# Nanobody design against a bacterial ferritin family protein

Target sequence: MKNDLTAVEVIGMGIRSEQDAAAFYGKVSKKVKNPLVRAKFEQLAREEVGHKAMLVAMYQKITGEKNPPQIPGEPDTAEKGGVLIDVEDMEELLNFAIFREQESSRFYSEAASFSKDPSGKRTLEYLAGIERAHEAMLAEEKAAFLRDRDWYLNNDDIQLVGP

Starting nanobody: QVQLVESGGGLVQAGDSLRLSCAASGLTFSDYNMGWFRQAPGREREFVASIYSNGIRTYGTDSVKGRFAISRDNAKNTMYLQMNSLKPEDTAVYYCAASSLYFVRLNPDYWGQGTQVTVSS

The site combines a helical surface of the target, including Met13, Arg16, Asp20, Phe96, Phe99, Glu103 and Phe107, with loop residues at its N-terminus and from Val83 to Val87. Numbering is sequential along each chain and follows no antibody scheme.

All structures and binding changes here are computed, and none is measured. Each trial modifies the working design, the best so far, and is compared with it.

## 1. F103L

Binder Phe103, in CDR3, lies against target Met13, Ser17 and Phe107. F103L is predicted to improve binding greatly, and it enters the working design.

Leucine keeps the same partners. Elsewhere, binder Tyr102 trades target Arg100 for Ser104, and binder Arg105 reaches target Gly82. A smaller, more flexible hydrophobic side chain may let the loop settle better against the helices.

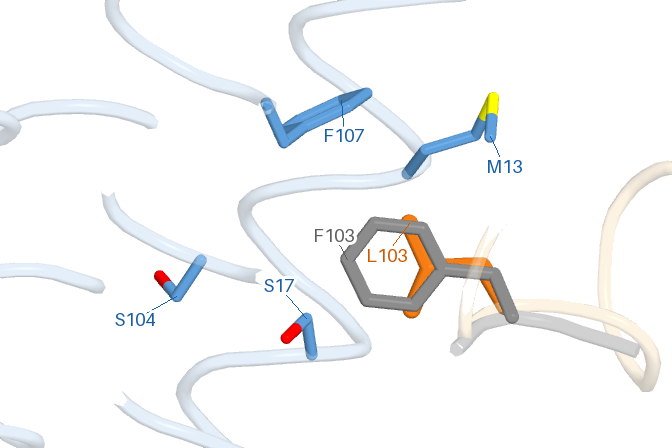
F103L beside target Met13, Ser17, Ser104 and Phe107, with the old side chain gray, the new one orange and target residues blue. Dashes in these pictures mark polar contacts in a single prediction; the description keeps to bonds found in a majority of the models.

## 2. N54I

Binder Asn54, in CDR2, rests on target Phe99. According to the prediction, N54I makes the binder better at holding the target, and it is kept.

Isoleucine touches target Phe96 as well as Phe99, and binder Ile56 picks up target Val87. A hydrocarbon side chain likely suits this aromatic patch better than a polar amide.

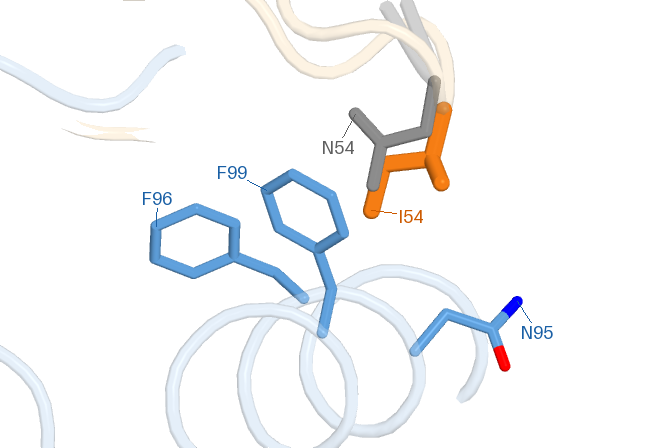
N54I with target Asn95, Phe96 and Phe99.

## 3. R57K

Binder Arg57, in CDR2, meets target Asp86 through packing, a salt bridge and a hydrogen bond between their backbones. Here R57K keeps predicted binding about steady, so arginine stays.

Lysine retains only the backbone bond, which suggests that the salt bridge contributes little.

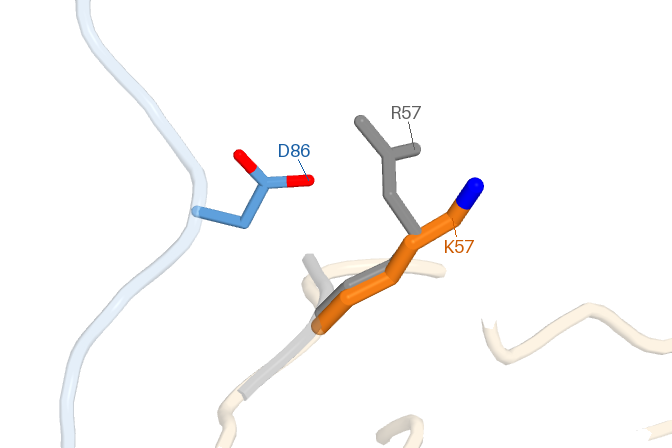
R57K with target Asp86.

## 4. T58P and L101R

Binder Thr58, in CDR2, packs against target Val83 and Ile85, while Leu101, in CDR3, grazes target Arg106, Phe107 and Glu110. One would expect the T58P and L101R variant to bind far more weakly than the working design. Both swaps are dropped.

The variant has no reliable placement on the target. Proline could distort the stretch that pairs with the target's backbone, and arginine could be repelled by target Arg106, but the effects cannot be separated.

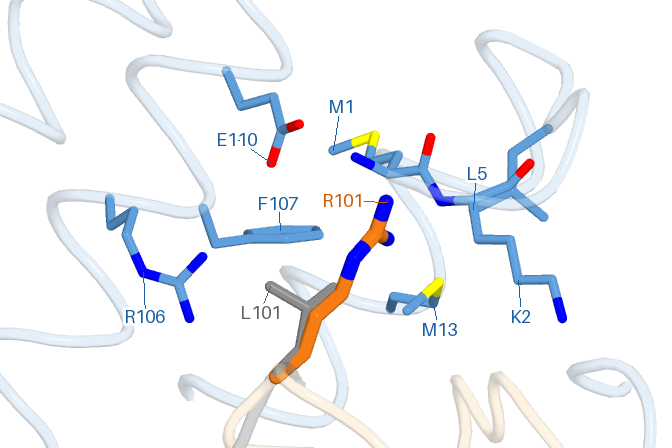
L101R, with the variant laid onto the earlier design's pose, near target Met1, Arg106, Phe107 and Glu110.

## 5. R57L and N107G

Binder Arg57 pairs with target Asp86, and Asn107, in CDR3, leans on target Met13. Together, R57L and N107G are predicted to impair binding, and neither is kept.

Leucine holds only the backbone bond to Asp86, and glycine hardly reaches Met13. Lysine lost the same Asp86 contacts without evident cost, so the cause may be the glycine, leucine's hydrophobicity beside an acid, or the combination.

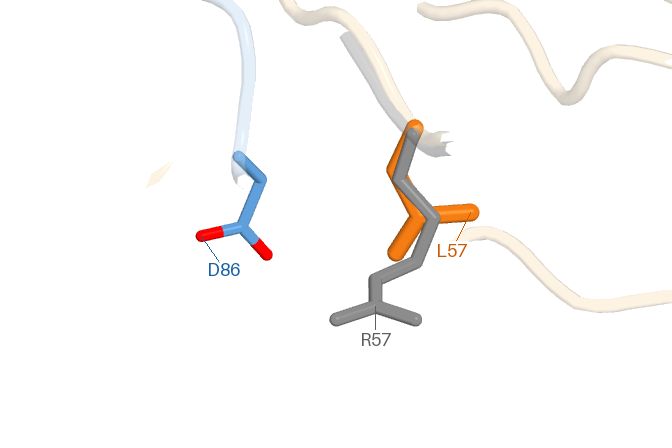
R57L with target Asp86.

## 6. R105G

Binder Arg105, in CDR3, forms salt bridges with target Asp20 and Glu74 and packs against Val83. According to the prediction, R105G makes the binder much worse at holding the target, and it is set aside.

Glycine only brushes target Arg16 and Ile71. Binder Tyr102, Leu103 and Asn107 also lose contacts. Removing the side chain likely costs the loop an anchor while making it more flexible.

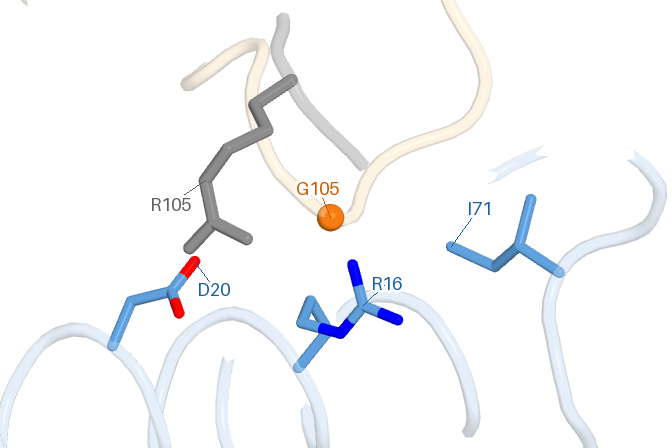
R105G, with the old binder laid onto the new pose, near target Arg16, Asp20 and Ile71.

## 7. L106V

Binder Leu106, in CDR3, sits against target Met13, Arg16 and Ile71. Here L106V lowers predicted binding, so leucine stays.

Valine touches the same residues, leaving the loss unexplained by contacts alone. Its shorter, beta-branched side chain may fill the space less well.

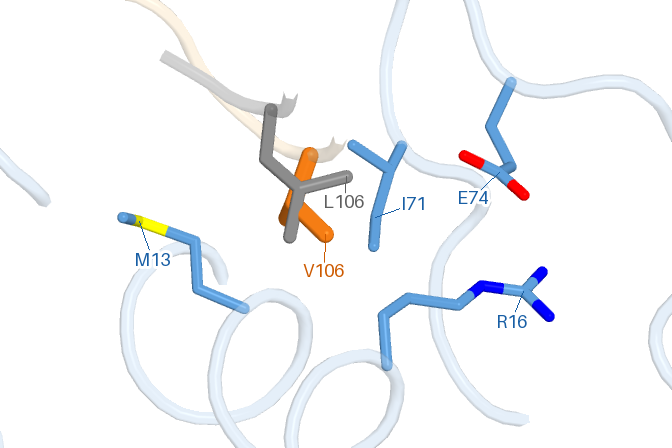
L106V with target Met13, Arg16, Ile71 and Glu74.

## 8. Y110F

Binder Tyr110, at the end of CDR3, has no lasting contact with the target. One would expect the Y110F variant to bind about as tightly as the working design, which stays unchanged.

Phenylalanine also stays clear, so the hydroxyl seems dispensable. A backbone hydrogen bond from binder Ser100 to target Arg106 disappears without apparent cost.

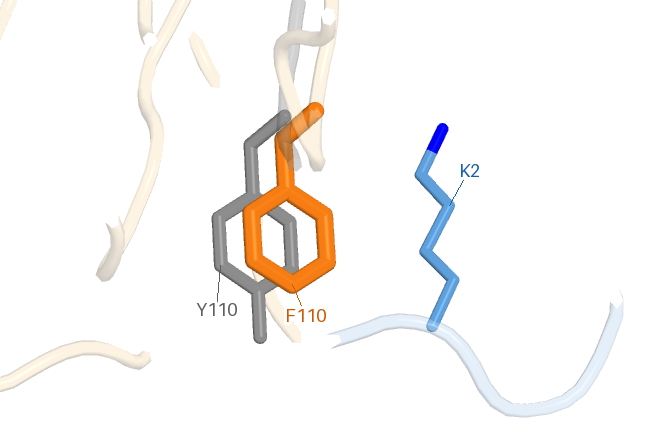
Y110F with target Lys2.

## 9. N33H and R105D

Binder Asn33, in CDR1, just reaches target Phe99, while Arg105 bridges to target Asp20 and Glu74 and touches Val83. N33H and R105D together are predicted to improve binding, and both join the working design.

Histidine packs against Phe99 and hydrogen-bonds to target Glu103. Aspartate keeps Val83 and forms a salt bridge with target Arg16 instead, although binder Leu103 loses target Phe107 and Tyr102 loses target Ser104. With both acids and a base nearby, position 105 can apparently find a partner with either charge. Neither swap can be credited alone.

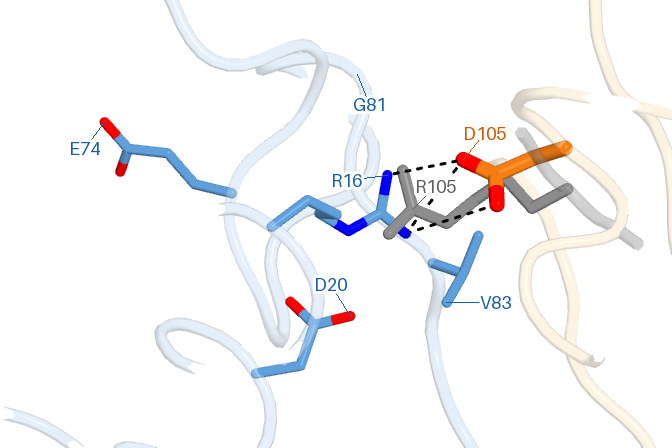
R105D with target Arg16, Asp20, Glu74 and Val83.

## 10. Y102E

Binder Tyr102, in CDR3, hydrogen-bonds to target Ser17 and lies along Phe99, Arg100 and Glu103. According to the prediction, Y102E makes the binder worse at holding the target, so tyrosine stays.

Glutamate gains a salt bridge with Arg100 but loses the Ser17 bond, and binder Leu101 leaves target Phe107. The bridge likely cannot repay the loss of the ring and the placing of an acid beside target Glu103.

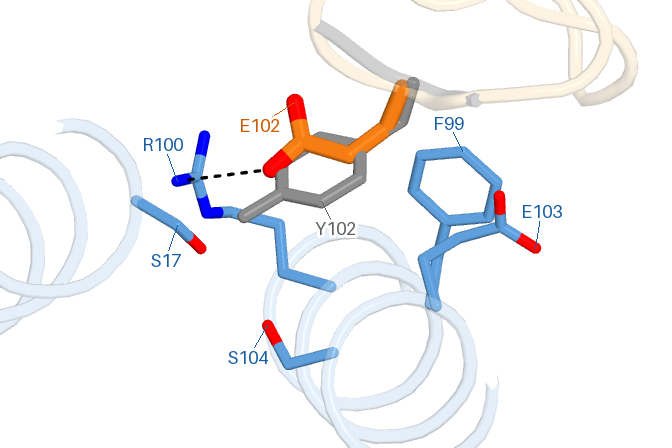
Y102E with target Ser17, Phe99, Arg100 and Glu103.

## 11. Y52F

Binder Tyr52, in CDR2, packs against target Phe96 and Phe99. Here Y52F sharply lowers predicted binding and is discarded.

The model finds no dependable arrangement for the complex. Only a hydroxyl is removed, so that group seems important, although the contacts do not show why.

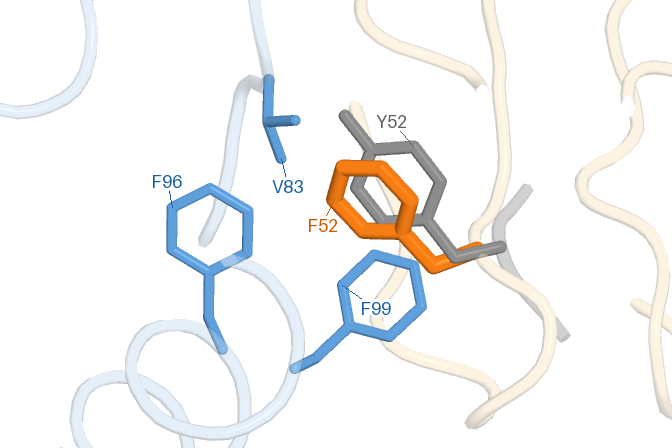
Y52F with target Val83, Phe96 and Phe99.

## 12. S53V

Binder Ser53, in CDR2, makes only glancing contact with target Phe99. One would expect the S53V variant to bind about as tightly as the working design, and serine stays.

Valine is just as peripheral, so its extra hydrophobic surface likely goes unused.

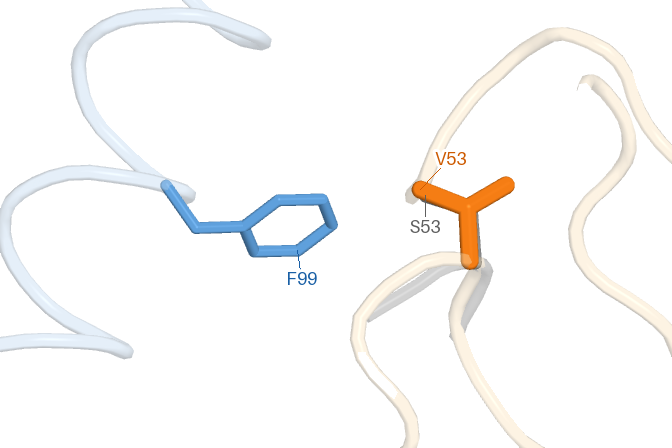
S53V with target Phe99.

## 13. Y59F and S100Q

Binder Tyr59, in CDR2, pairs its backbone with that of target Leu84 and rests on Asp86. Binder Ser100, in CDR3, hydrogen-bonds to the backbone of target Met1 and, through its own backbone, to target Arg106. Y59F and S100Q together are predicted to impair binding severely, and both are dropped.

The binder's placement becomes uncertain. Glutamine may be too long for serine's spot, but this trial alone cannot assign the loss.

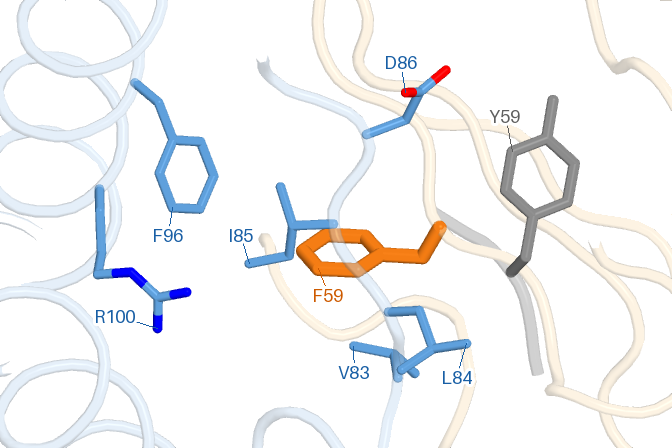
Y59F, with the variant laid onto the earlier design's pose, near target Val83, Leu84, Ile85 and Asp86.

## 14. Y59F

Binder Tyr59, which contacts target Leu84 and Asp86, now changes alone. According to the prediction, Y59F makes the binder no better or worse at holding the target, and it is not carried forward.

Phenylalanine preserves the backbone bond and the packing. The loss in trial 13 therefore likely comes from S100Q, alone or in combination.

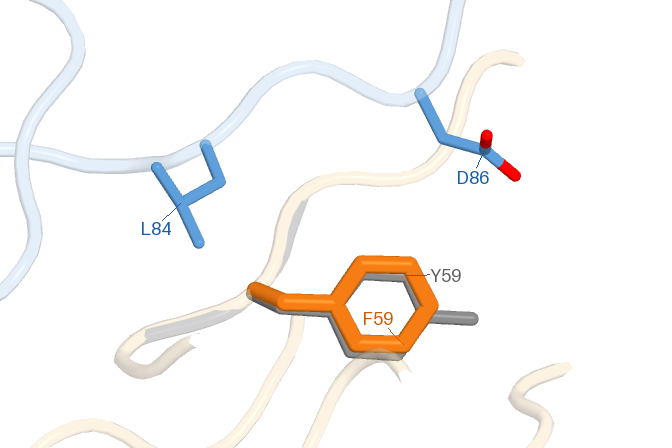
Y59F with target Leu84 and Asp86.

## 15. R57G

Binder Arg57 contacts target Asp86 through both side chain and backbone. Here R57G keeps predicted binding roughly steady, and the working design retains arginine.

The backbone bond survives, as it does with lysine and leucine. Binder Lys65 gains a hydrogen bond to the backbone of target Ile85, while Tyr102 and Asp109 lose contacts. Position 57 seems to contribute mainly through its backbone.

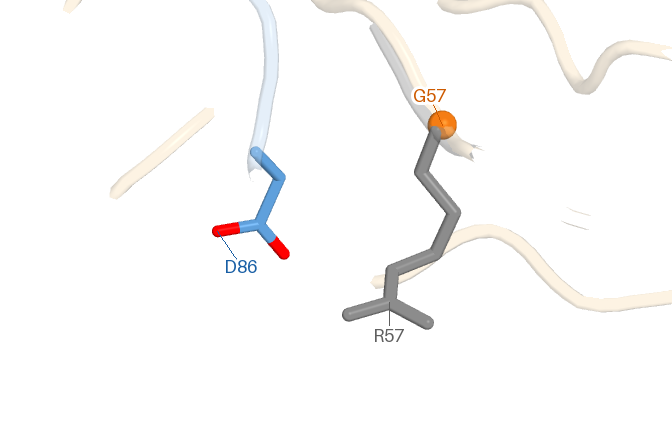
R57G with target Asp86.

## 16. L101F and N107G

Binder Leu101 now packs against target Met1 and Phe107, and Asn107 against target Met13. One would expect the L101F and N107G variant to bind about as tightly as the working design. Neither swap is adopted.

Phenylalanine keeps Phe107 and trades Met1 for Met13, while glycine loses touch with the target. The ring may compensate for the glycine, or both swaps may be nearly neutral.

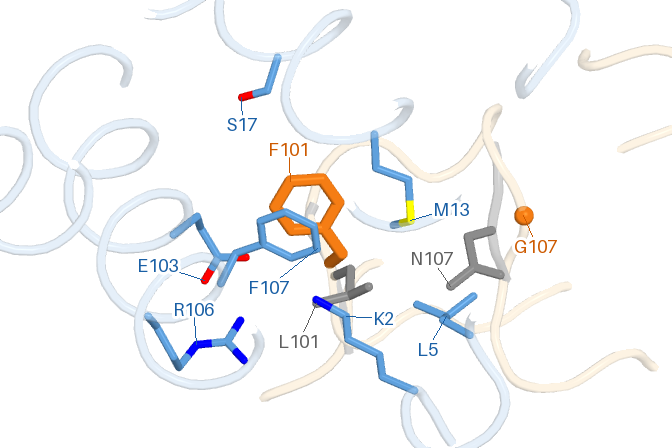
L101F and N107G with target Lys2, Leu5, Met13, Arg106 and Phe107.

## 17. L103V

Binder Leu103 rests on target Met13. L103V is predicted to impair binding, so leucine stays.

Valine only skims target Met13, Arg16 and Ser17. Together with trial 1, this suggests a size preference: valine is too short, and phenylalanine is bulkier than ideal.

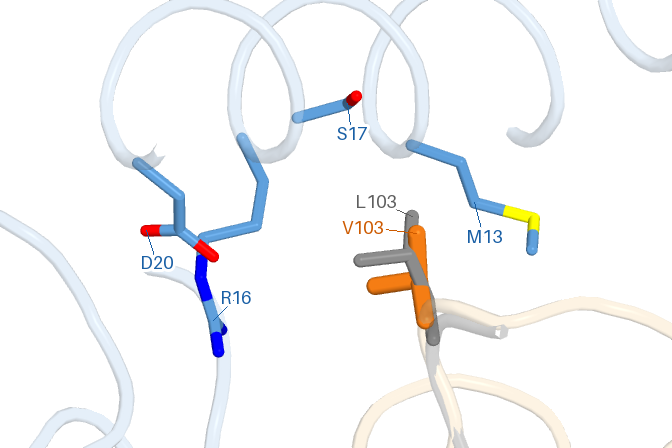
L103V with target Met13, Arg16, Ser17 and Asp20.

## The final design

The best design carries N33H, N54I, F103L and R105D. It is predicted to bind far better than the starting nanobody, with a confidently modelled interface.

Final sequence: QVQLVESGGGLVQAGDSLRLSCAASGLTFSDYHMGWFRQAPGREREFVASIYSIGIRTYGTDSVKGRFAISRDNAKNTMYLQMNSLKPEDTAVYYCAASSLYLVDLNPDYWGQGTQVTVSS

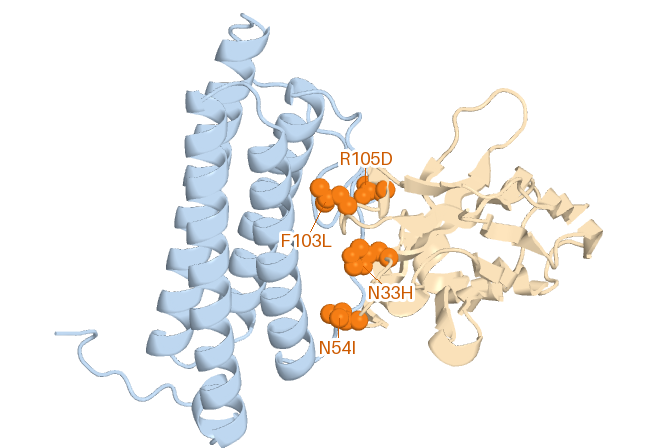
The final complex, with the target pale blue, the binder pale orange and side chains that differ from the start as orange spheres.

## What this target wants

The predictions favor covering target Phe96 and Phe99 with binder Tyr52, hydroxyl included, and a hydrophobic residue such as isoleucine at 54. Along the target's Val83–Asp86 loop, they favor preserving the backbone pairing of binder positions 57 and 59, where the side chains appear more forgiving.

In CDR3, they favor leucine at 103 and 106, against target Met13 and Arg16, and tyrosine at 102, reaching target Ser17. Position 105 seems to need a side chain that finds a charged partner. Aspartate there, facing target Arg16, is favored in combination with binder His33, which meets target Phe99 and Glu103.

The predictions argue against valine at 103 or 106, glycine at 105, glutamate at 102, phenylalanine at 52 and, less directly, glutamine in place of the small Ser100. T58P with L101R and R57L with N107G are disfavored as pairs. The swaps tried at the peripheral positions 53 and 110 offer no predicted gain.